Minibinder mutations against a Halomonas antitoxin domain

The target is an antitoxin Xre/MbcA/ParS-like toxin-binding domain-containing protein from Halomonas.

Target sequence: MSRQRYTEEFKVEAIKQVTERGHPVAEVVDAEAVLDYVVNVFEDADIAREWLHCEVPALSGSRPMDLLGTSRGRQSIREALGKIECGEFS

Starting binder sequence: DEDELDRLVNQIVEAIKNKKSESVIEKLLDKVMAVMEQNEDLSEEELIKRYNRIKEYLLKNKRLIRIFKFLRRFMARLLIRRRKRKKQ

Backbone model:
């Protein structure tokens, strides 16, 4: 049963890795915004989770999960998601 | 199998051009998705080529945006799963 609550748990797991590195609150808030965008683009929390852990060619083979901790990494994720949102796969 | 995929893709395109119902288009799309998922011999390039052709016609029709989003989700999952197998 897909729910908003289930989506929240998925995001909590992803954010935990960012907070465990002692990042400022602003960085954590931005990471959460990126995770919301991932879920929004795929409209499926399971697919969003799988994508975050997948080596993505558009990110030079990086896993999106590993890019959440920096502003540059989050921008790269947003750019990749924008292409997918428009229907591009690469 | 590749011939069957192309036949089904052509059927979807014609159904869209002839303004068939979403139900008709969805049924044809379900068949395309089944062929794509079952045929492990098709490369990502070959799958994306057919997806792009269907997408082109879906995006020309705002009434079909729900179907486009459904296809997009399927392609994302399909490609993610294939890429995971290559790493293993």
């Amino acid at each position: 049963m897909s729910r908003q609550r289930y989506t929240e748990e998925f995001k909590v797991e992803a954010i935990k890795q960012v907070t465990e590195r002692g990042h400022p609150v602003a960085e954590v808030v931005d990471a959460e915004a990126v995770l919301d965008y991932v879920v929004n683009v795929f409209e499926d929390a399971d697919i969003a989770r799988e994508w975050l852990h997948c080596e993505v060619p558009a990110l030079s083979g990086s896993r999106p999960m590993d890019l959440l901790g920096t502003s540059r990494g989050r921008q790269s994720i947003r750019e990749a998601l924008g292409k997918i949102e428009c229907g591009e796969f690469s | 199998d590749e011939d069957e995929l192309d036949r089904l893709v052509n059927q979807i395109v014609e159904a869209i051009k002839n303004k068939k119902s979403e139900s008709v288009i969805e049924k044809l799309l379900d068949k395309v998705m089944a062929v794509m998922e079952q045929n492990e011999d098709l490369s990502e390039e070959e799958l994306i080529k057919r997806y792009n052709r269907i997408k082109e016609y879906l995006l020309k029709n705002k009434r079909l945006i729900r179907i486009f989003k459904f296809l997009r989700r399927f392609m994302a999952r399909l490609l993610i799963r294939r890429r995971k197998r290559k790493k293993q």

All structures and outcomes here are computed, and none has been checked by experiment.

The first mutant puts leucine in place of the binder's Arg72, glutamate in place of Arg77 and threonine in place of Lys87. It ranks far lower than the start and cannot be placed reliably on the target. Originally, Arg72 hydrogen-bonds to the backbone of target Val41 and Glu85, Arg77 pairs with target Asp44 and Glu50, and Lys87 with target Glu55. Stripping positive charge from beside so acidic a surface is a plausible cause.

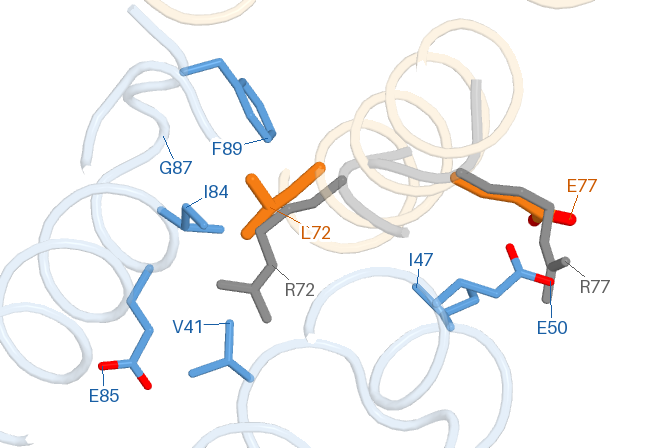
Leucine in place of Arg72 and glutamate in place of Arg77 near target Val41, Glu50 and Glu85, with old side chains gray, new ones orange and target residues blue. These views use one predicted model apiece and draw its polar contacts as dashes; the description keeps to bonds found in a majority of the models.

Serine in place of Tyr51, aspartate in place of Arg73 and phenylalanine in place of Ala76 are strongly disfavored by the calculation, leaving the binding mode uncertain. In the start, Tyr51 lies against target Gly87 and Phe89, Arg73 forms a salt bridge with target Glu43, and Ala76 rests on target Phe42 and Phe89. Lost aromatic packing, charge repulsion and crowding could each contribute.

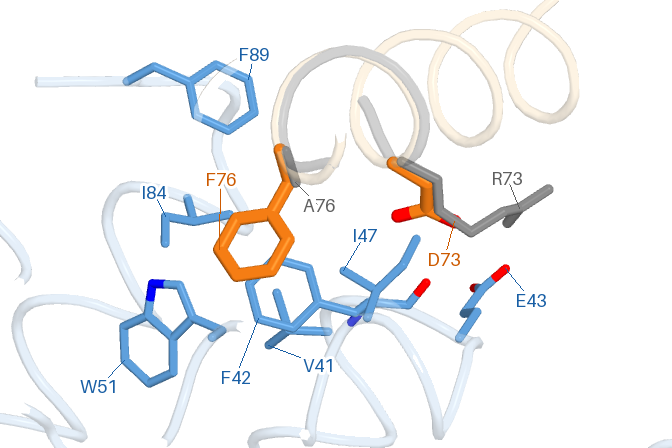
Phenylalanine in place of Ala76 and aspartate in place of Arg73, overlaid on the earlier pose near target Phe42, Glu43 and Phe89.

With arginine in place of Lys69, asparagine in place of Arg72 and valine in place of Ile80, all on the binder's fourth helix, the mutant ranks higher. Position 69 gives up its salt bridge to target Glu43. Asn72 keeps the hydrogen bond to the target backbone at Glu85 and exchanges the one at Val41 for one at Ile84. Val80 adds target Phe42 and Ile47 to the Glu50 and Trp51 that isoleucine touched, while binder Arg73 picks up target Val41 and Glu85. Some contacts with target Gly87 are lost. Shorter side chains may let the helix sit closer, though no single mutation can be credited. This becomes the running best.

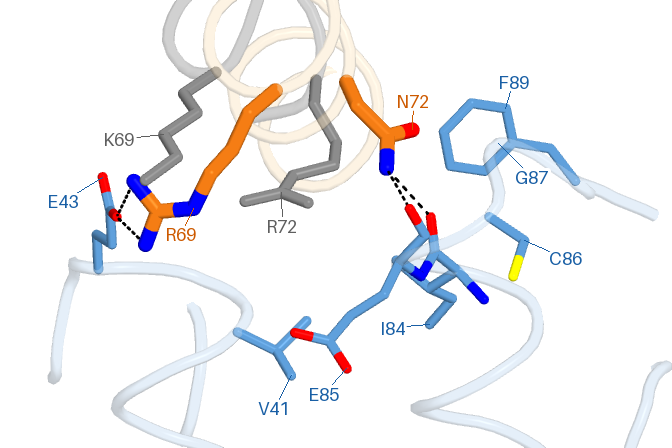
Asparagine in place of Arg72 and arginine in place of Lys69, with target Glu43, Ile84 and Glu85.

Glutamine in place of Ile48, leucine in place of Asn72 and valine in place of Ala76 are expected to reduce affinity sharply, and no dependable complex emerges. Ile48 offers target Phe89 a hydrophobic partner, which glutamine mimics poorly. Leucine's side chain cannot make the hydrogen bonds of Asn72, and valine may crowd target Phe42.

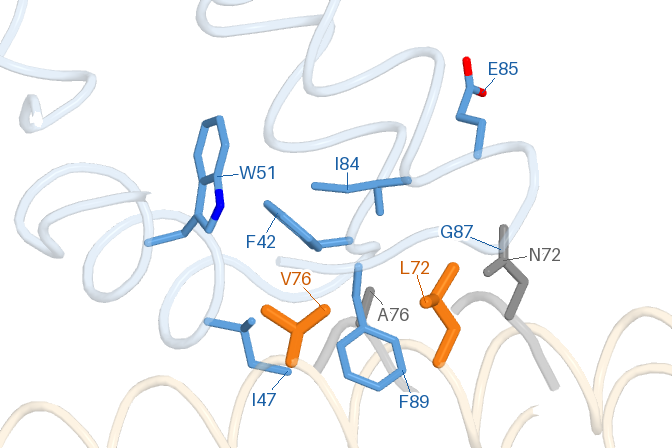
Leucine in place of Asn72 and valine in place of Ala76, with target Phe42, Ile84 and Glu85.

Alanine in place of Lys84 leaves the ranking about the same. The lysine's salt bridge to target Glu50 disappears and alanine only grazes that residue, so this pairing appears dispensable. The running best keeps its lysine.

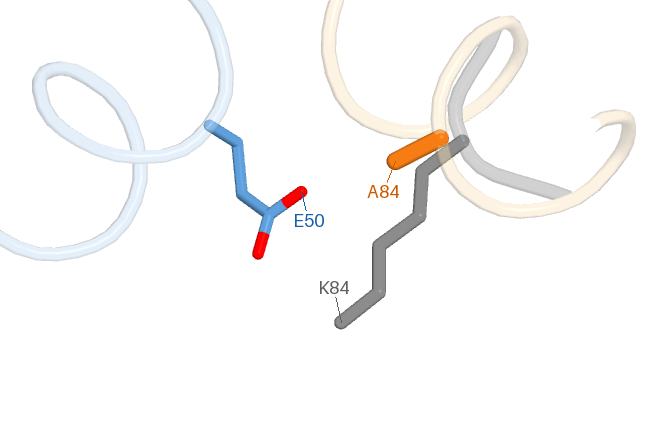
Alanine in place of Lys84, beside target Glu50.

A mutant with glutamate in place of Phe68, lysine in place of Arg73 and tyrosine in place of Ala76 underperforms badly in silico, with no well-defined placement. Phe68 only brushes target Glu85 to Gly87, but an acid there could be repelled. Lysine may not reproduce arginine's bridging of target Glu43 and Glu85, and tyrosine is far bulkier than the alanine against target Phe42.

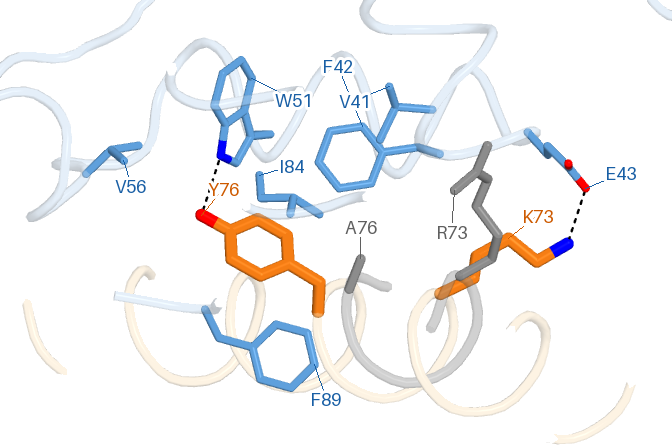
Lysine in place of Arg73 and tyrosine in place of Ala76, with target Val41, Phe42 and Glu43.

Histidine in place of Tyr51, on the third helix, is expected to enhance affinity. The smaller ring stays on target Phe89 but leaves Gly87, which binder Asn72 now touches, although Asn72 loses its bond to target Ile84. Binder Lys55 gains a hydrogen bond to the backbone of target Cys86, and Arg73 shifts its backbone bond from target Val41 to Asn40. Histidine may give the target's terminal loop more room to settle. The mutation joins the running best.

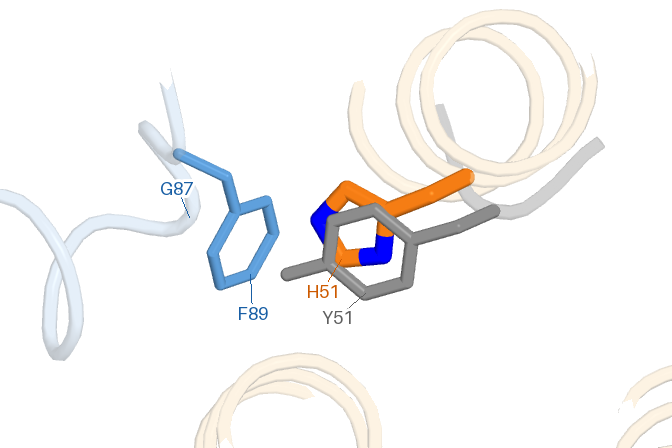
Histidine in place of Tyr51, with target Gly87 and Phe89.

Tyrosine in place of Ala76, now alone, ranks far lower. The complex loses its defined arrangement, probably because the space against target Phe42 fits a methyl group but not a ring. This mutation could by itself account for the earlier result with Glu68 and Lys73.

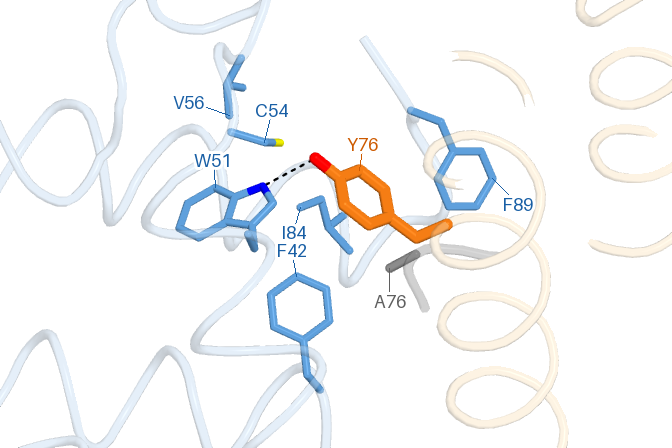
Tyrosine in place of Ala76, among target Phe42, Trp51 and Phe89.

The calculation strongly disfavors threonine in place of Lys55 and finds no convincing way to dock the mutant. Lysine reaches the backbone of target Cys86 and Gly87, where a helix ends and exposed carbonyls suit a positive hydrogen-bond donor. Threonine is uncharged and probably too short.

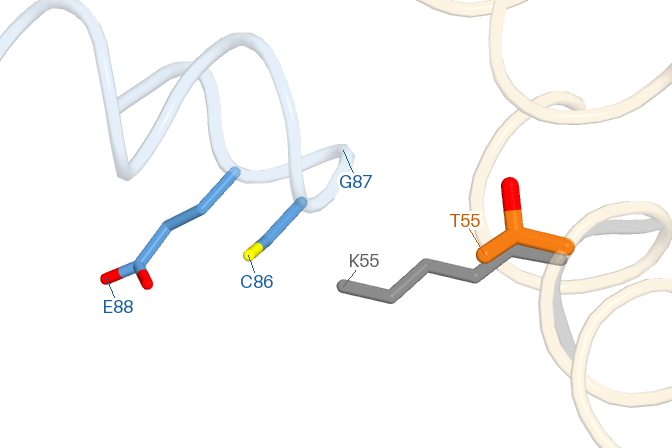
Threonine in place of Lys55, overlaid on the earlier pose near target Cys86, Gly87 and Glu88.

Valine in place of Leu79, glutamate in place of Arg81 and lysine in place of Arg83 together rank lower. Valine hardly reaches target Phe89, which leucine covers. Glu81 still touches target Ile47, and position 83 moves from target Pro57 to Cys54. Thinner packing or the added negative charge may be responsible.

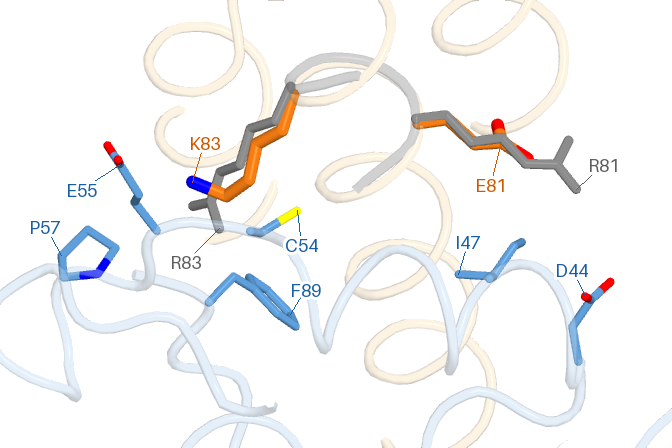
Lysine in place of Arg83 and glutamate in place of Arg81, with target Ile47, Cys54 and Pro57.

Lysine in place of Phe70 makes no appreciable difference to predicted affinity. Neither side chain has lasting contact with the target, and the mutation is not kept.

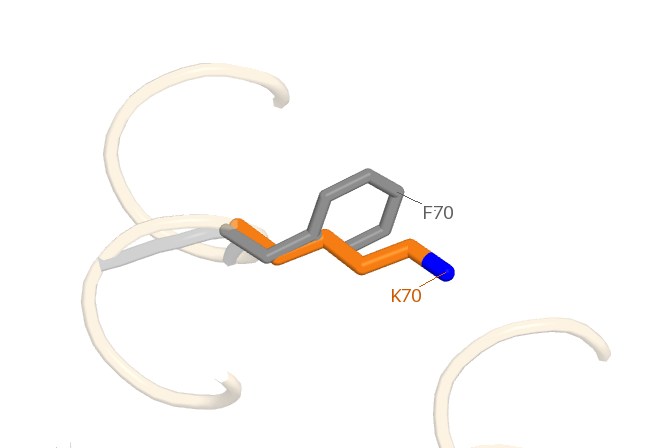
Lysine in place of Phe70, with no target residue close enough to draw.

With alanine in place of Lys49, the ranking holds level. This third-helix position stays clear of the target either way, and the running best is unchanged.

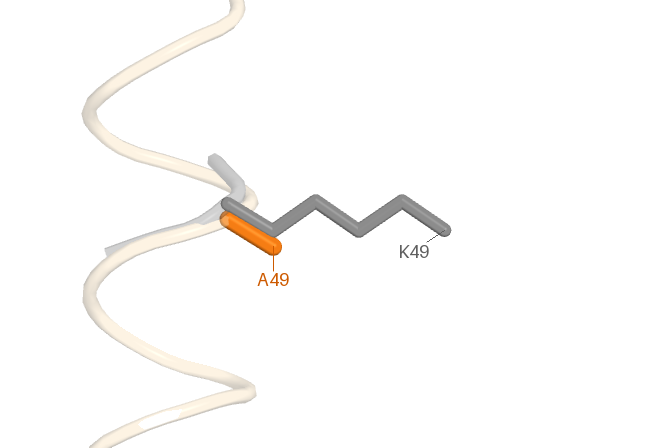
Alanine in place of Lys49, with no target residue near enough to show.

Phenylalanine in place of Met75 performs about equally in silico. Both residues lie against target Phe89, suggesting that either large hydrophobic group serves. Binder Lys55 loses its bond to target Cys86 without evident cost. Methionine stays.

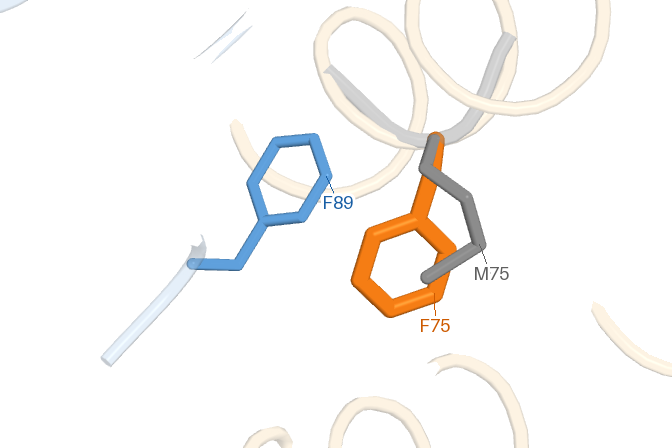
Phenylalanine in place of Met75, beside target Phe89.

Valine in place of Arg83 is neither favored nor disfavored. Contact moves from target Pro57 to Cys54, so neither length nor charge seems essential here. Arginine is retained.

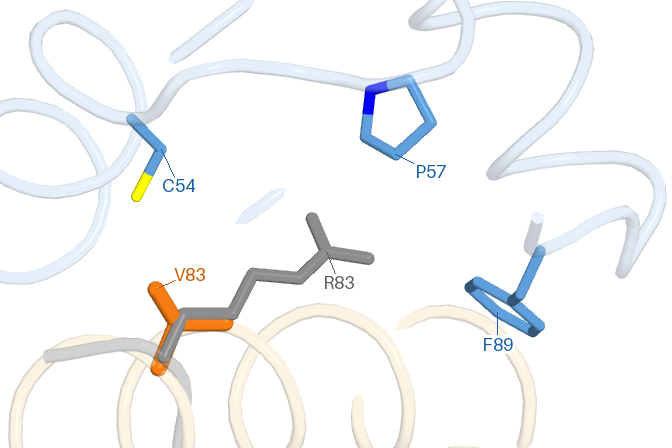
Valine in place of Arg83, with target Cys54 and Pro57.

Tyrosine in place of Asn72, tryptophan in place of Arg77 and serine in place of Lys87 are expected to reduce affinity greatly, and the binder's position becomes unclear. In the running best, Asn72 bonds to the backbone of target Glu85, while Arg77 bonds to that of target Phe42 and pairs with Glu43. Large rings probably suit neither polar site. Lys87 only skims target His53 and seems a less likely cause.

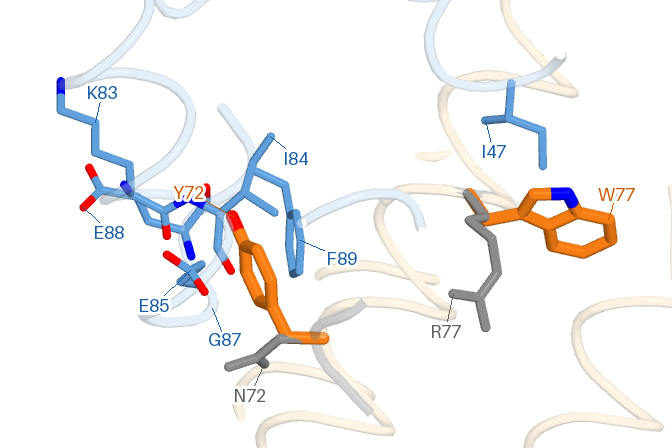
Tyrosine in place of Asn72 and tryptophan in place of Arg77, overlaid on the earlier pose near target Ile47, Glu85 and Gly87.

Arginine in place of Ile48, tryptophan in place of Phe68 and leucine in place of Arg83 give a mutant that ranks far lower. Arg48 keeps contact with target Phe89 and adds a hydrogen bond to its backbone, Trp68 extends from target Cys86 to Gly87, and Leu83 leaves target Pro57 to graze Cys54. These contacts do not explain the drop.

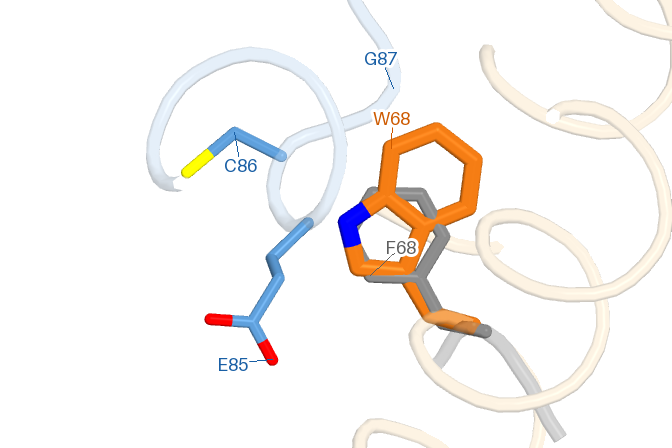
Tryptophan in place of Phe68, with target Glu85, Cys86 and Gly87.

Leucine in place of His51, glutamine in place of Asn52 and serine in place of Asn72 underperform by a wide margin in silico. Position 51 still lies on target Phe89, and position 52 remains at the fringe of target Gly87. Serine touches target Glu85 but lacks asparagine's backbone hydrogen bond and its contact with Gly87. That is the clearest loss, though it is not tested alone.

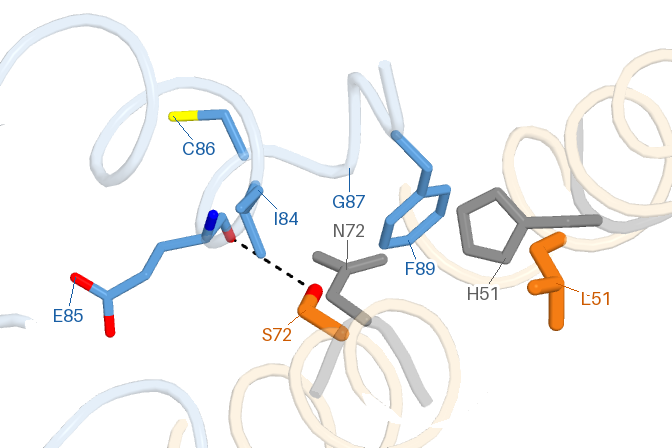
Serine in place of Asn72 and leucine in place of His51, with target Glu85, Gly87 and Phe89.

The best design overall carries histidine in place of Tyr51, arginine in place of Lys69, asparagine in place of Arg72 and valine in place of Ile80. It ranks far higher than the start, and its interface is predicted with confidence.

Final binder sequence: DEDELDRLVNQIVEAIKNKKSESVIEKLLDKVMAVMEQNEDLSEEELIKRHNRIKEYLLKNKRLIRIFRFLNRFMARLLVRRRKRKKQ

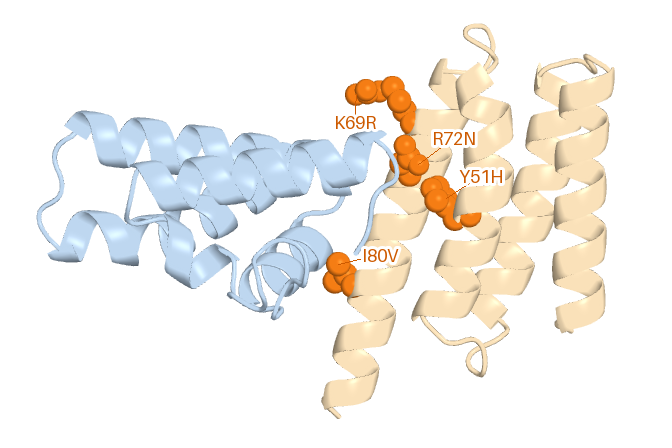
The final complex, with the target pale blue, the binder pale orange and side chains that differ from the start as orange spheres.

The predictions favor a binder that surrounds target Phe89 with hydrophobic side chains at 48, 75 and 79, and with histidine over tyrosine at 51. The patch around target Phe42, Ile47 and Trp51 appears to suit compact residues, Ala76 and Val80. The target backbone from Glu85 to Gly87 is served by hydrogen-bond donors of suitable reach, Lys55 and Asn72, while binder Arg73 and Arg77 meet the acidic surface around target Glu43. Binder positions 49, 70, 83 and 84 tolerate the single changes tried.

The clearest things to avoid are a large ring at 76 and a short side chain at 55. On weaker evidence from combined mutants, the predictions also disfavor acids at 73 or 77 and side chains at 72 that give up the hydrogen bond to the target backbone.